# Shaping a nanobody against a Turicibacter conserved domain protein

The starting design is a 122-residue nanobody that lays its CDR3 loop along the N-terminal strand of a conserved domain protein from Turicibacter. Every structure and effect described here is computed, and none has been checked by experiment.

Starting design: QVQLQESGGGLVQAGGSLRLSCAVSGSIFSIDEMDWYRQAPGKQRELVASLEGDGTPNYADSVKGRFTITRDNAKNTVYLQMNSLKPEDTAVYYCHALVRLSPDDPYAYRYWGQGTQVTVSS

Target, possibly one domain of the full protein: MRVKTVDIHSMTVMQAKSFLLQTFNKLEPGIEEVIVIHGFNQGTSLKELVLHEFKHPKIQSKYPSLNSGRTRIFIKS

A model of the two together, with the target as the first chain:
């Protein structure tokens, strides 16, 4: 069972939105989870994007991780 | 193939300490994350401690200040030091890892250990 990790912490919100859309559109079958590293120390804009704004048909659910700079996104089987 | 083996569980009185170990065997390139989960009877499995590949530890609120996750890179082994144990800590503890099998693989692979029982008597 495969997990993809992506790091957007240095991107602008606009860059991250485009990057996430491309990432999820190209997501291979059999990926169970995408872990998004977004940070939180220099503002929460990326965290808010990932948790509350970004939508995609492949997403089953989103959970904040124990690390506040990361969000776990579970993929529909 | 990659396997995770927990050890160090047992019976201990409240206020006591235990150290759990999880050894990773098999051919791996790197470890993205090592975690400890626990599952008490009748409850869902819960994440209690996480150690990221860069050595950053994270803890659930219920164990902060009492549990410490560390790693011995030479042995590919992660530890959970559990101090000031309470009866509420009674559970089967599971090691969980996200590992990379080669430097060029864009994916991590998930593995679980078989679990080790921790019982804290009052």
């Amino acid at each position: 069972m495969r997990v993809k990790t992506v790091d957007i912490h240095s991107m602008t919100v606009m860059q991250a939105k485009s990057f996430l859309l491309q990432t999820f559109n190209k997501l291979e079958p059999g990926i169970e989870e995408v872990i998004v590293i977004h940070g939180f120390n220099q503002g929460t804009s990326l965290k808010e994007l990932v948790l509350h704004e970004f939508k995609h048909p492949k997403i089953q659910s989103k959970y904040p991780s124990l690390n506040s700079g990361r969000t776990r996104i579970f993929i529909k089987s | 193939q990659v396997q995770l083996q927990e050890s160090g569980g047992g019976l201990v009185q409240a206020g006591g300490s235990l150290r759990l170990s999880c050894a990773v065997s098999g051919s791996i390139f790197s470890i993205d994350e090592m975690d400890w989960y626990r599952q008490a009877p009748g409850k869902q499995r819960e994440l209690v401690a996480s150690l990221e590949g860069d050595g950053t530890p994270n803890y659930a609120d219920s164990v902060k200040g009492r549990f410490t996750i560390t790693r011995d890179n030479a042995k590919n082994t992660v530890y959970l030091q559990m101090n000031s144990l309470k009866p509420e800590d009674t559970a089967v503890y599971y090691c969980h890892a996200l590992v990379r099998l080669s430097p060029d693989d864009p994916y991590a692979y998930r593995y679980w250990g078989q679990g080790t029982q921790v019982t804290v008597s009052s």

Numbering runs sequentially along each chain, without an antibody scheme. In CDR3, A108 and R110 form backbone hydrogen bonds with target V3 and M1, respectively. R110 also makes salt bridges with target E32 and E33, close to the target's like-charged R72. Binder L98 rests on target V3, and Y109 on target R2. Binder Y107 lies against target R2, K4, E28 and I31, with a hydrogen bond to E28.

At a second patch, framework L47 meets target L66, and N58 of CDR2 meets target L66 and N67. Binder E52 hydrogen-bonds to target N67 and pairs with target R70.

## CDR3 and the target's N-terminus

What does Y109T do to the starting design?

Prediction: Affinity rises in the model, and this design becomes the incumbent, the best so far and the base for further edits. Threonine only grazes target M1 and R2, where tyrosine leans on R2. Binder Y107 loses its hydrogen bond to target E28, but binder D105 gains a salt bridge with R2. Removing the ring may free that arginine to pair with the aspartate.

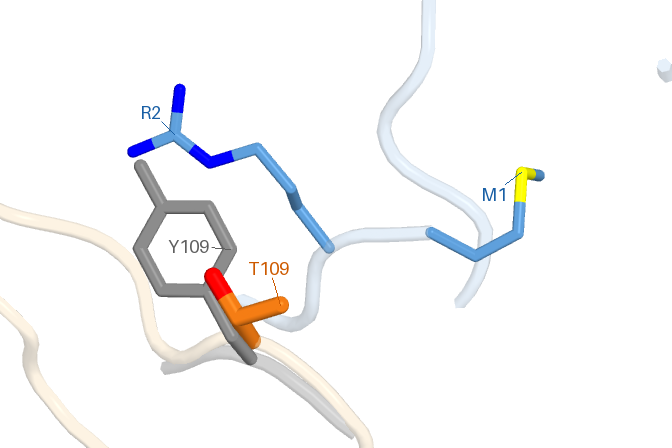
Y109T beside target M1 and R2, with the old side chain in gray, the new one in orange and target residues in blue. Throughout, dashed lines are the polar contacts of just the one model drawn; only those that persist from model to model count as bonds in the text.

How does the design with L98F fare?

Prediction: It is strongly disfavored by the calculation, so leucine stays. L98 sits against target V3, whereas the phenylalanine design cannot be placed reliably on the target. The space may be too tight for a rigid ring, though there are no new contacts to confirm this.

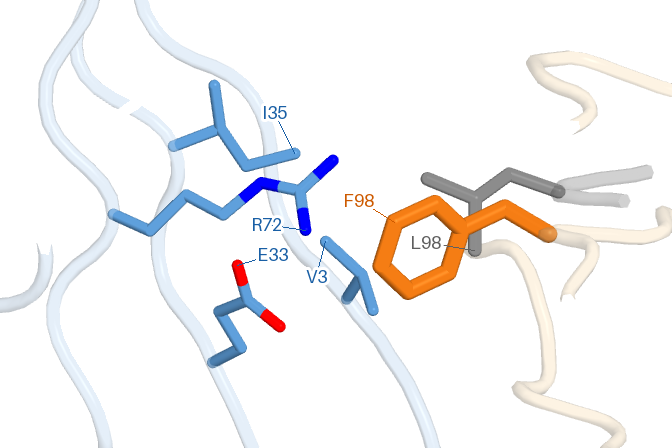
L98F with target V3, E33, I35 and R72.

What follows from R110T?

Prediction: Computed binding goes down sharply, and the edit is dropped. Arginine reaches target E32 and E33 while its backbone holds target M1; with threonine, no dependable arrangement emerges. A short, neutral side chain presumably cannot replace those salt bridges.

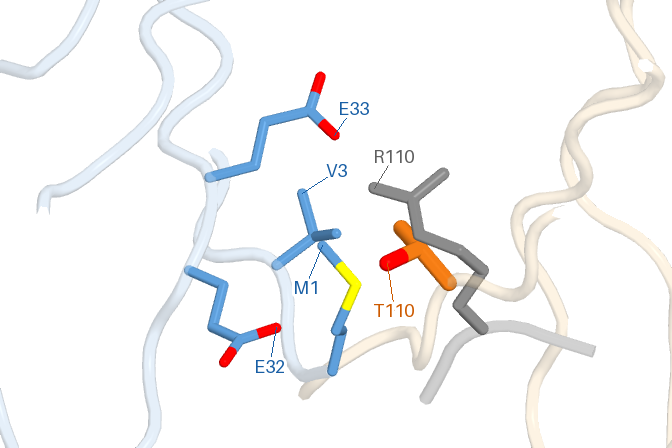
R110T with target M1, V3, E32 and E33.

## CDR2 and the target's L66 loop

Does Y59Q change anything?

Prediction: Modelled affinity holds about level, and the incumbent stands. Tyrosine and glutamine alike only brush target L66, which suggests that this side chain contributes little.

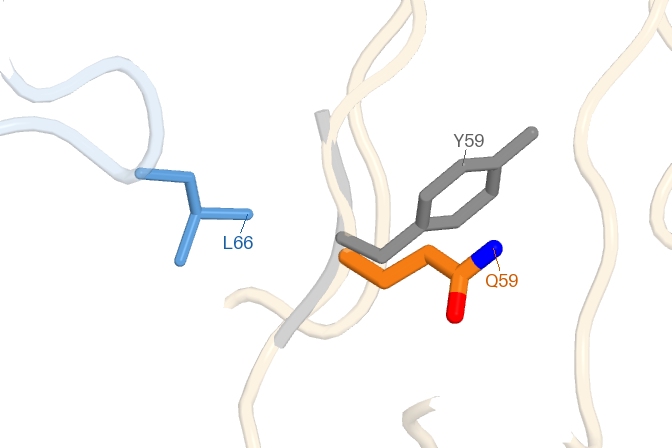
Y59Q near target L66.

What about the neighboring edit, N58R?

Prediction: The calculation has no clear preference, so asparagine remains. Arginine lies against target L66 and N67 just as asparagine does, and its charge finds no partner.

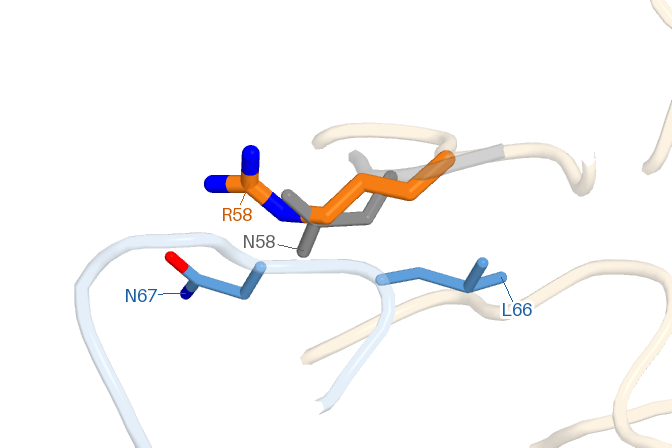
N58R with target L66 and N67.

## Binder loops in and around the interface

How does the CDR3 edit D105P affect the design?

Prediction: Computed binding goes down, and D105 is retained. Proline gives up the salt bridge with target R2 and makes no lasting contact of its own, while binder Y107 comes away from target K4. Both the lost charge and a more constrained backbone could contribute.

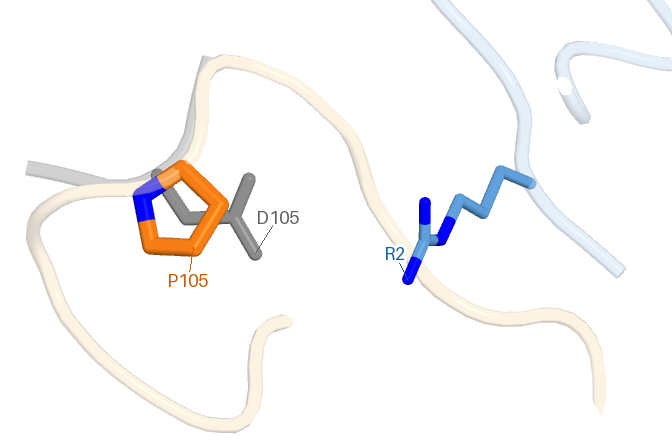
D105P near target R2.

What happens with D32Q+P57A?

Prediction: The pair is favored by the calculation, and both edits enter the incumbent. In CDR1, D32 has no consistent target contact, but Q32 hydrogen-bonds to target T5. Position 57 in CDR2 stays out of regular contact as either proline or alanine. The new bond is a plausible cause, but neither edit is tested alone.

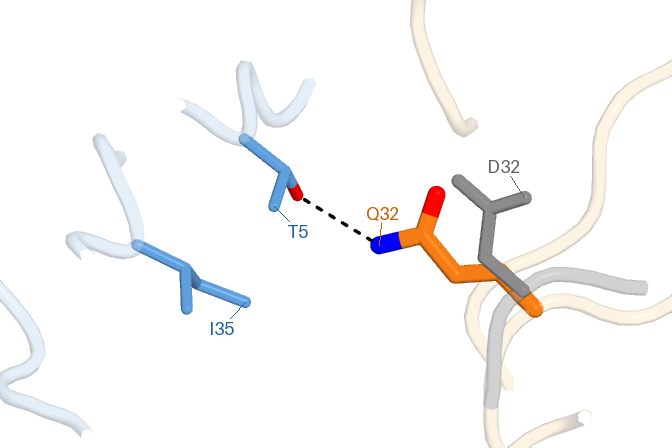
D32Q with target T5 and I35.

Does P103E, in CDR3, make a difference?

Prediction: Computed binding is essentially unchanged, and proline stays. Neither residue engages the target persistently, so the added acid appears to have nothing to pair with.

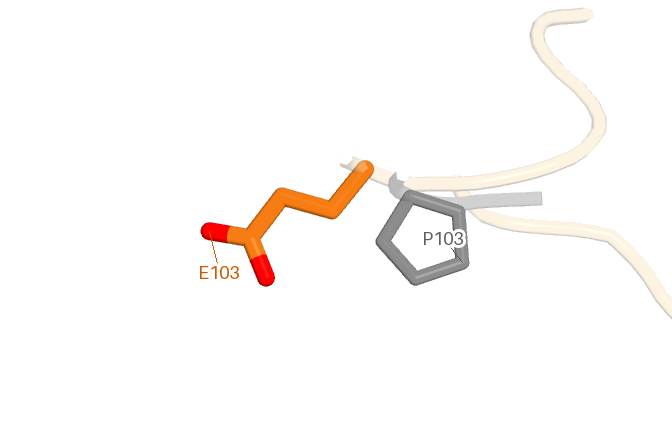
P103E, with no target residue near enough to draw.

## CDR3 along the target's strands

How does L98W+R110F compare with the incumbent?

Prediction: Expected affinity falls steeply, and neither edit is kept. Aromatic rings replace both the leucine on target V3 and the arginine paired with target E32 and E33, and the complex becomes too uncertain to interpret. Crowding and lost charge are both plausible, and their shares cannot be separated.

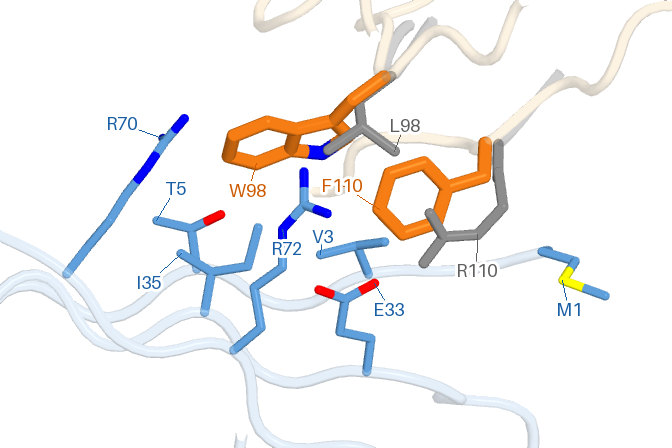
L98W+R110F with target M1, V3, T5, E33, I35, R70 and R72.

What is the effect of T109W?

Prediction: The calculation disfavors it, leaving threonine in place. Where threonine skims target M1 and R2, tryptophan presses on R2, and the salt bridge from binder D105 to R2 disappears. That bridge is also absent with tyrosine here, which suggests that a ring at 109 competes with D105 for the arginine.

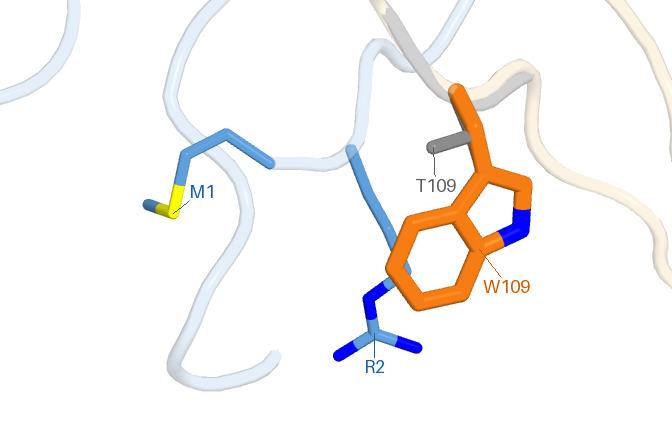
T109W beside target M1 and R2.

What does Y107D do?

Prediction: Modelled affinity rises greatly, making this design the incumbent. Tyrosine spreads over target R2, V3, K4, E28 and I31. Aspartate still touches K4 and I31 and adds salt bridges with R2 and K4. Matching these basic residues seems to outweigh both the smaller contact surface and any repulsion from nearby target E28.

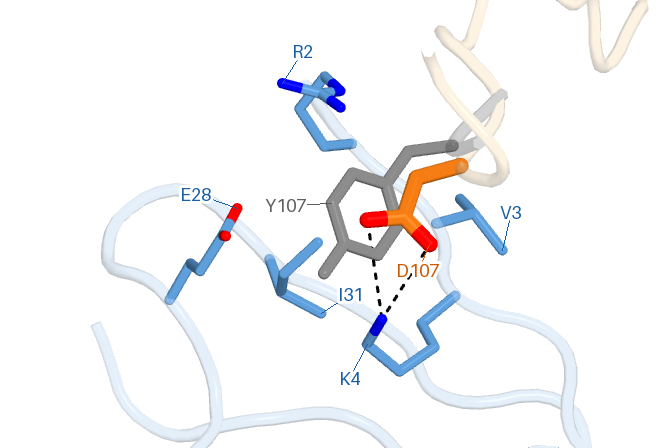
Y107D among target R2, V3, K4, E28 and I31.

With D107 in place, how does R110A fare?

Prediction: Computed binding goes far down, and arginine is kept. Alanine cannot form the salt bridges to target E32 and E33, and the design has no trustworthy placement. It could in principle still make the backbone bond to target M1, so the missing side chain is the likelier cause.

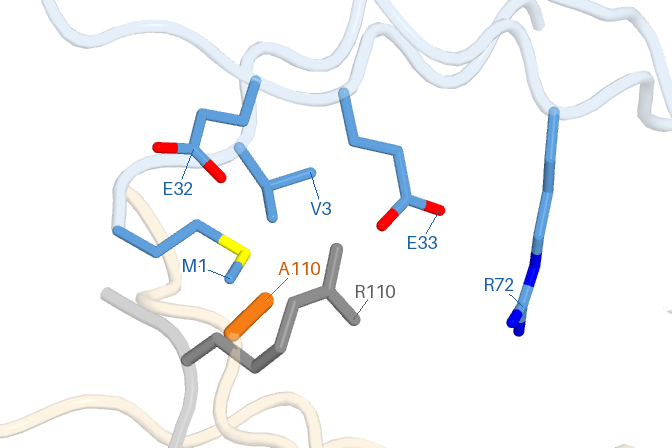
R110A with target M1, V3, E32, E33 and R72.

And R110Y?

Prediction: This design is heavily disfavored by the calculation and set aside. Tyrosine offers bulk and a hydroxyl in place of arginine's charge, yet how the binder sits is left unresolved. Size alone apparently does not satisfy target E32 and E33.

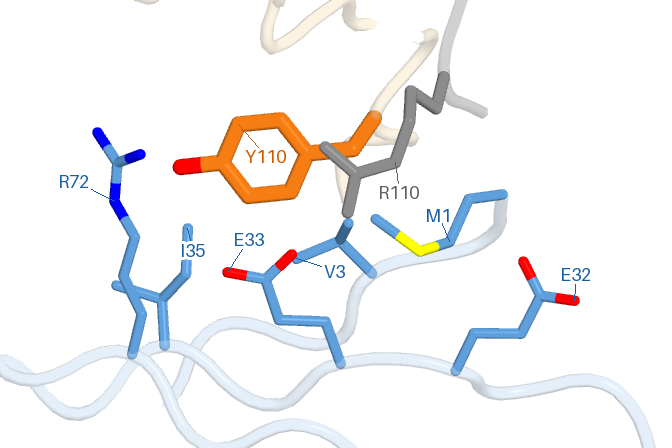
R110Y with target M1, V3, E32, E33, I35 and R72.

What comes of reversing a charge with D105R?

Prediction: Expected affinity falls a long way, so aspartate stays. The salt bridge to target R2 gives way to positive charges side by side, although the new arginine does pair with target E28. Binder D107 now leans on R2 and loses both its packing and its salt bridge with target K4. The E28 pairing seems poor compensation for disturbing this network.

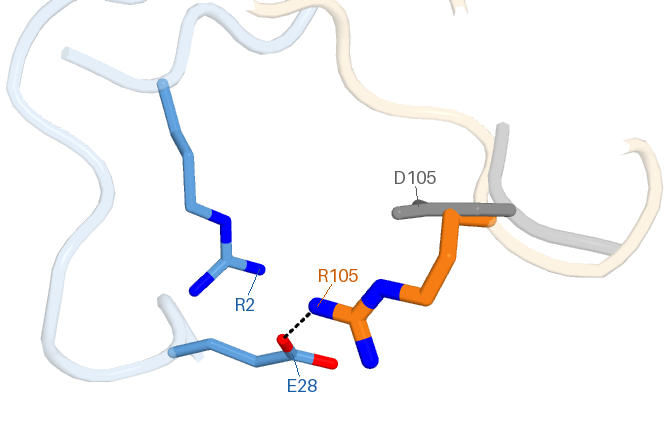
D105R with target R2 and E28.

## The CDR2 patch and the CDR3 strand pairing

How does the design respond to N58S?

Prediction: Computed binding hardly moves, and the incumbent is unchanged. Serine keeps asparagine's contact with target L66 but not that with N67. Together with the arginine result, this suggests a position that tolerates polar side chains of quite different sizes.

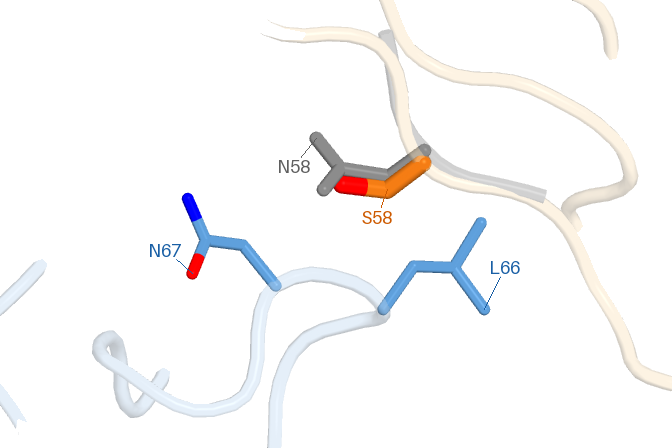
N58S with target L66 and N67.

What results from Y59M+D107G?

Prediction: Modelled affinity falls sharply, and both edits are discarded. Methionine, like tyrosine, has only glancing contact with target L66. Glycine loses aspartate's salt bridges with target R2 and K4 and merely brushes R2 and V3. The contacts point toward position 107, though the paired edits leave that unproven.

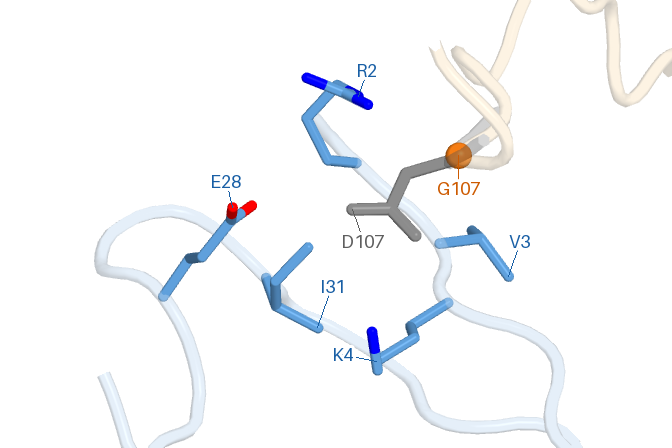
D107G with target R2, V3, K4, E28 and I31.

What does A108D do at the strand pairing?

Prediction: Computed binding goes down markedly, so alanine remains. The backbone hydrogen bond with target V3 survives, but binder Q32 loses its bond to target T5. A larger, charged side chain may fit poorly beside the nonpolar valine and unsettle the glutamine.

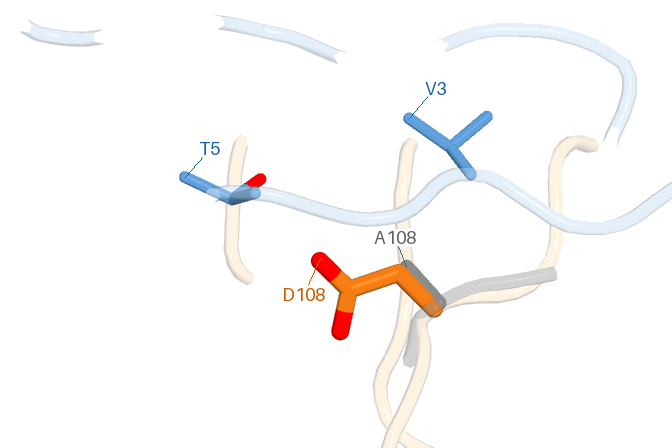
A108D beside target V3 and T5.

How does the nonpolar A108I compare with the incumbent?

Prediction: The calculation strongly disfavors it, and alanine is again retained. Alanine's backbone pairs with target V3, while the isoleucine design yields no reliable complex to inspect. Since aspartate and isoleucine differ in chemistry but are both larger than alanine, limited room is a reasonable inference.

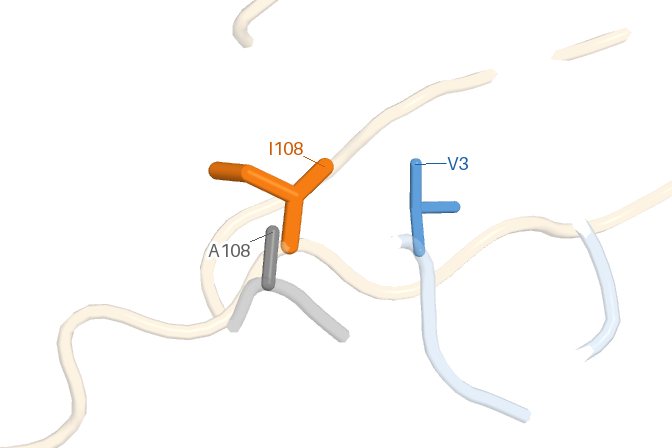
A108I beside target V3.

## The interface as a whole

The best design overall carries D32Q+P57A+Y107D+Y109T. Its predicted affinity is far above that of the start, and its interface is modelled with confidence.

Final design: QVQLQESGGGLVQAGGSLRLSCAVSGSIFSIQEMDWYRQAPGKQRELVASLEGDGTANYADSVKGRFTITRDNAKNTVYLQMNSLKPEDTAVYYCHALVRLSPDDPDATRYWGQGTQVTVSS

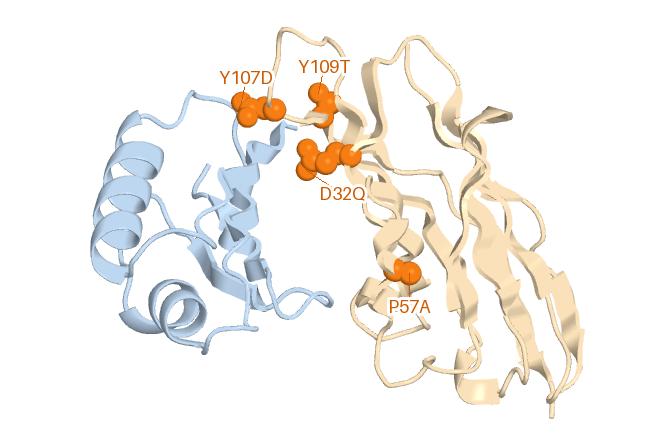
The whole final complex, with the target in pale blue, the binder in pale orange and side chains that differ from the start as orange spheres.

The predictions favor a CDR3 that pairs with the target's N-terminal backbone and matches the charges around it. That means aspartates at binder 105 and 107 facing target R2, with D107 also reaching K4, and arginine at 110 facing target E32 and E33. Beside target V3, they favor leucine at 98 and a small alanine at 108. Threonine at 109 appears to leave target R2 free for D105.

Outside CDR3, the favored design has Q32 bonded to target T5, though its predicted benefit is seen only together with A57. Binder E33 and E52 pair with target R70, E52 also bonds to N67, and binder L47 rests on target L66, but no edit tests these positions. Binder positions 58, 59 and 103 are indifferent to the single edits tried.

The calculations argue against aromatic rings at binder 98 or 109, larger side chains at 108, losing the acids at 105 or 107, and replacing R110 with a neutral residue.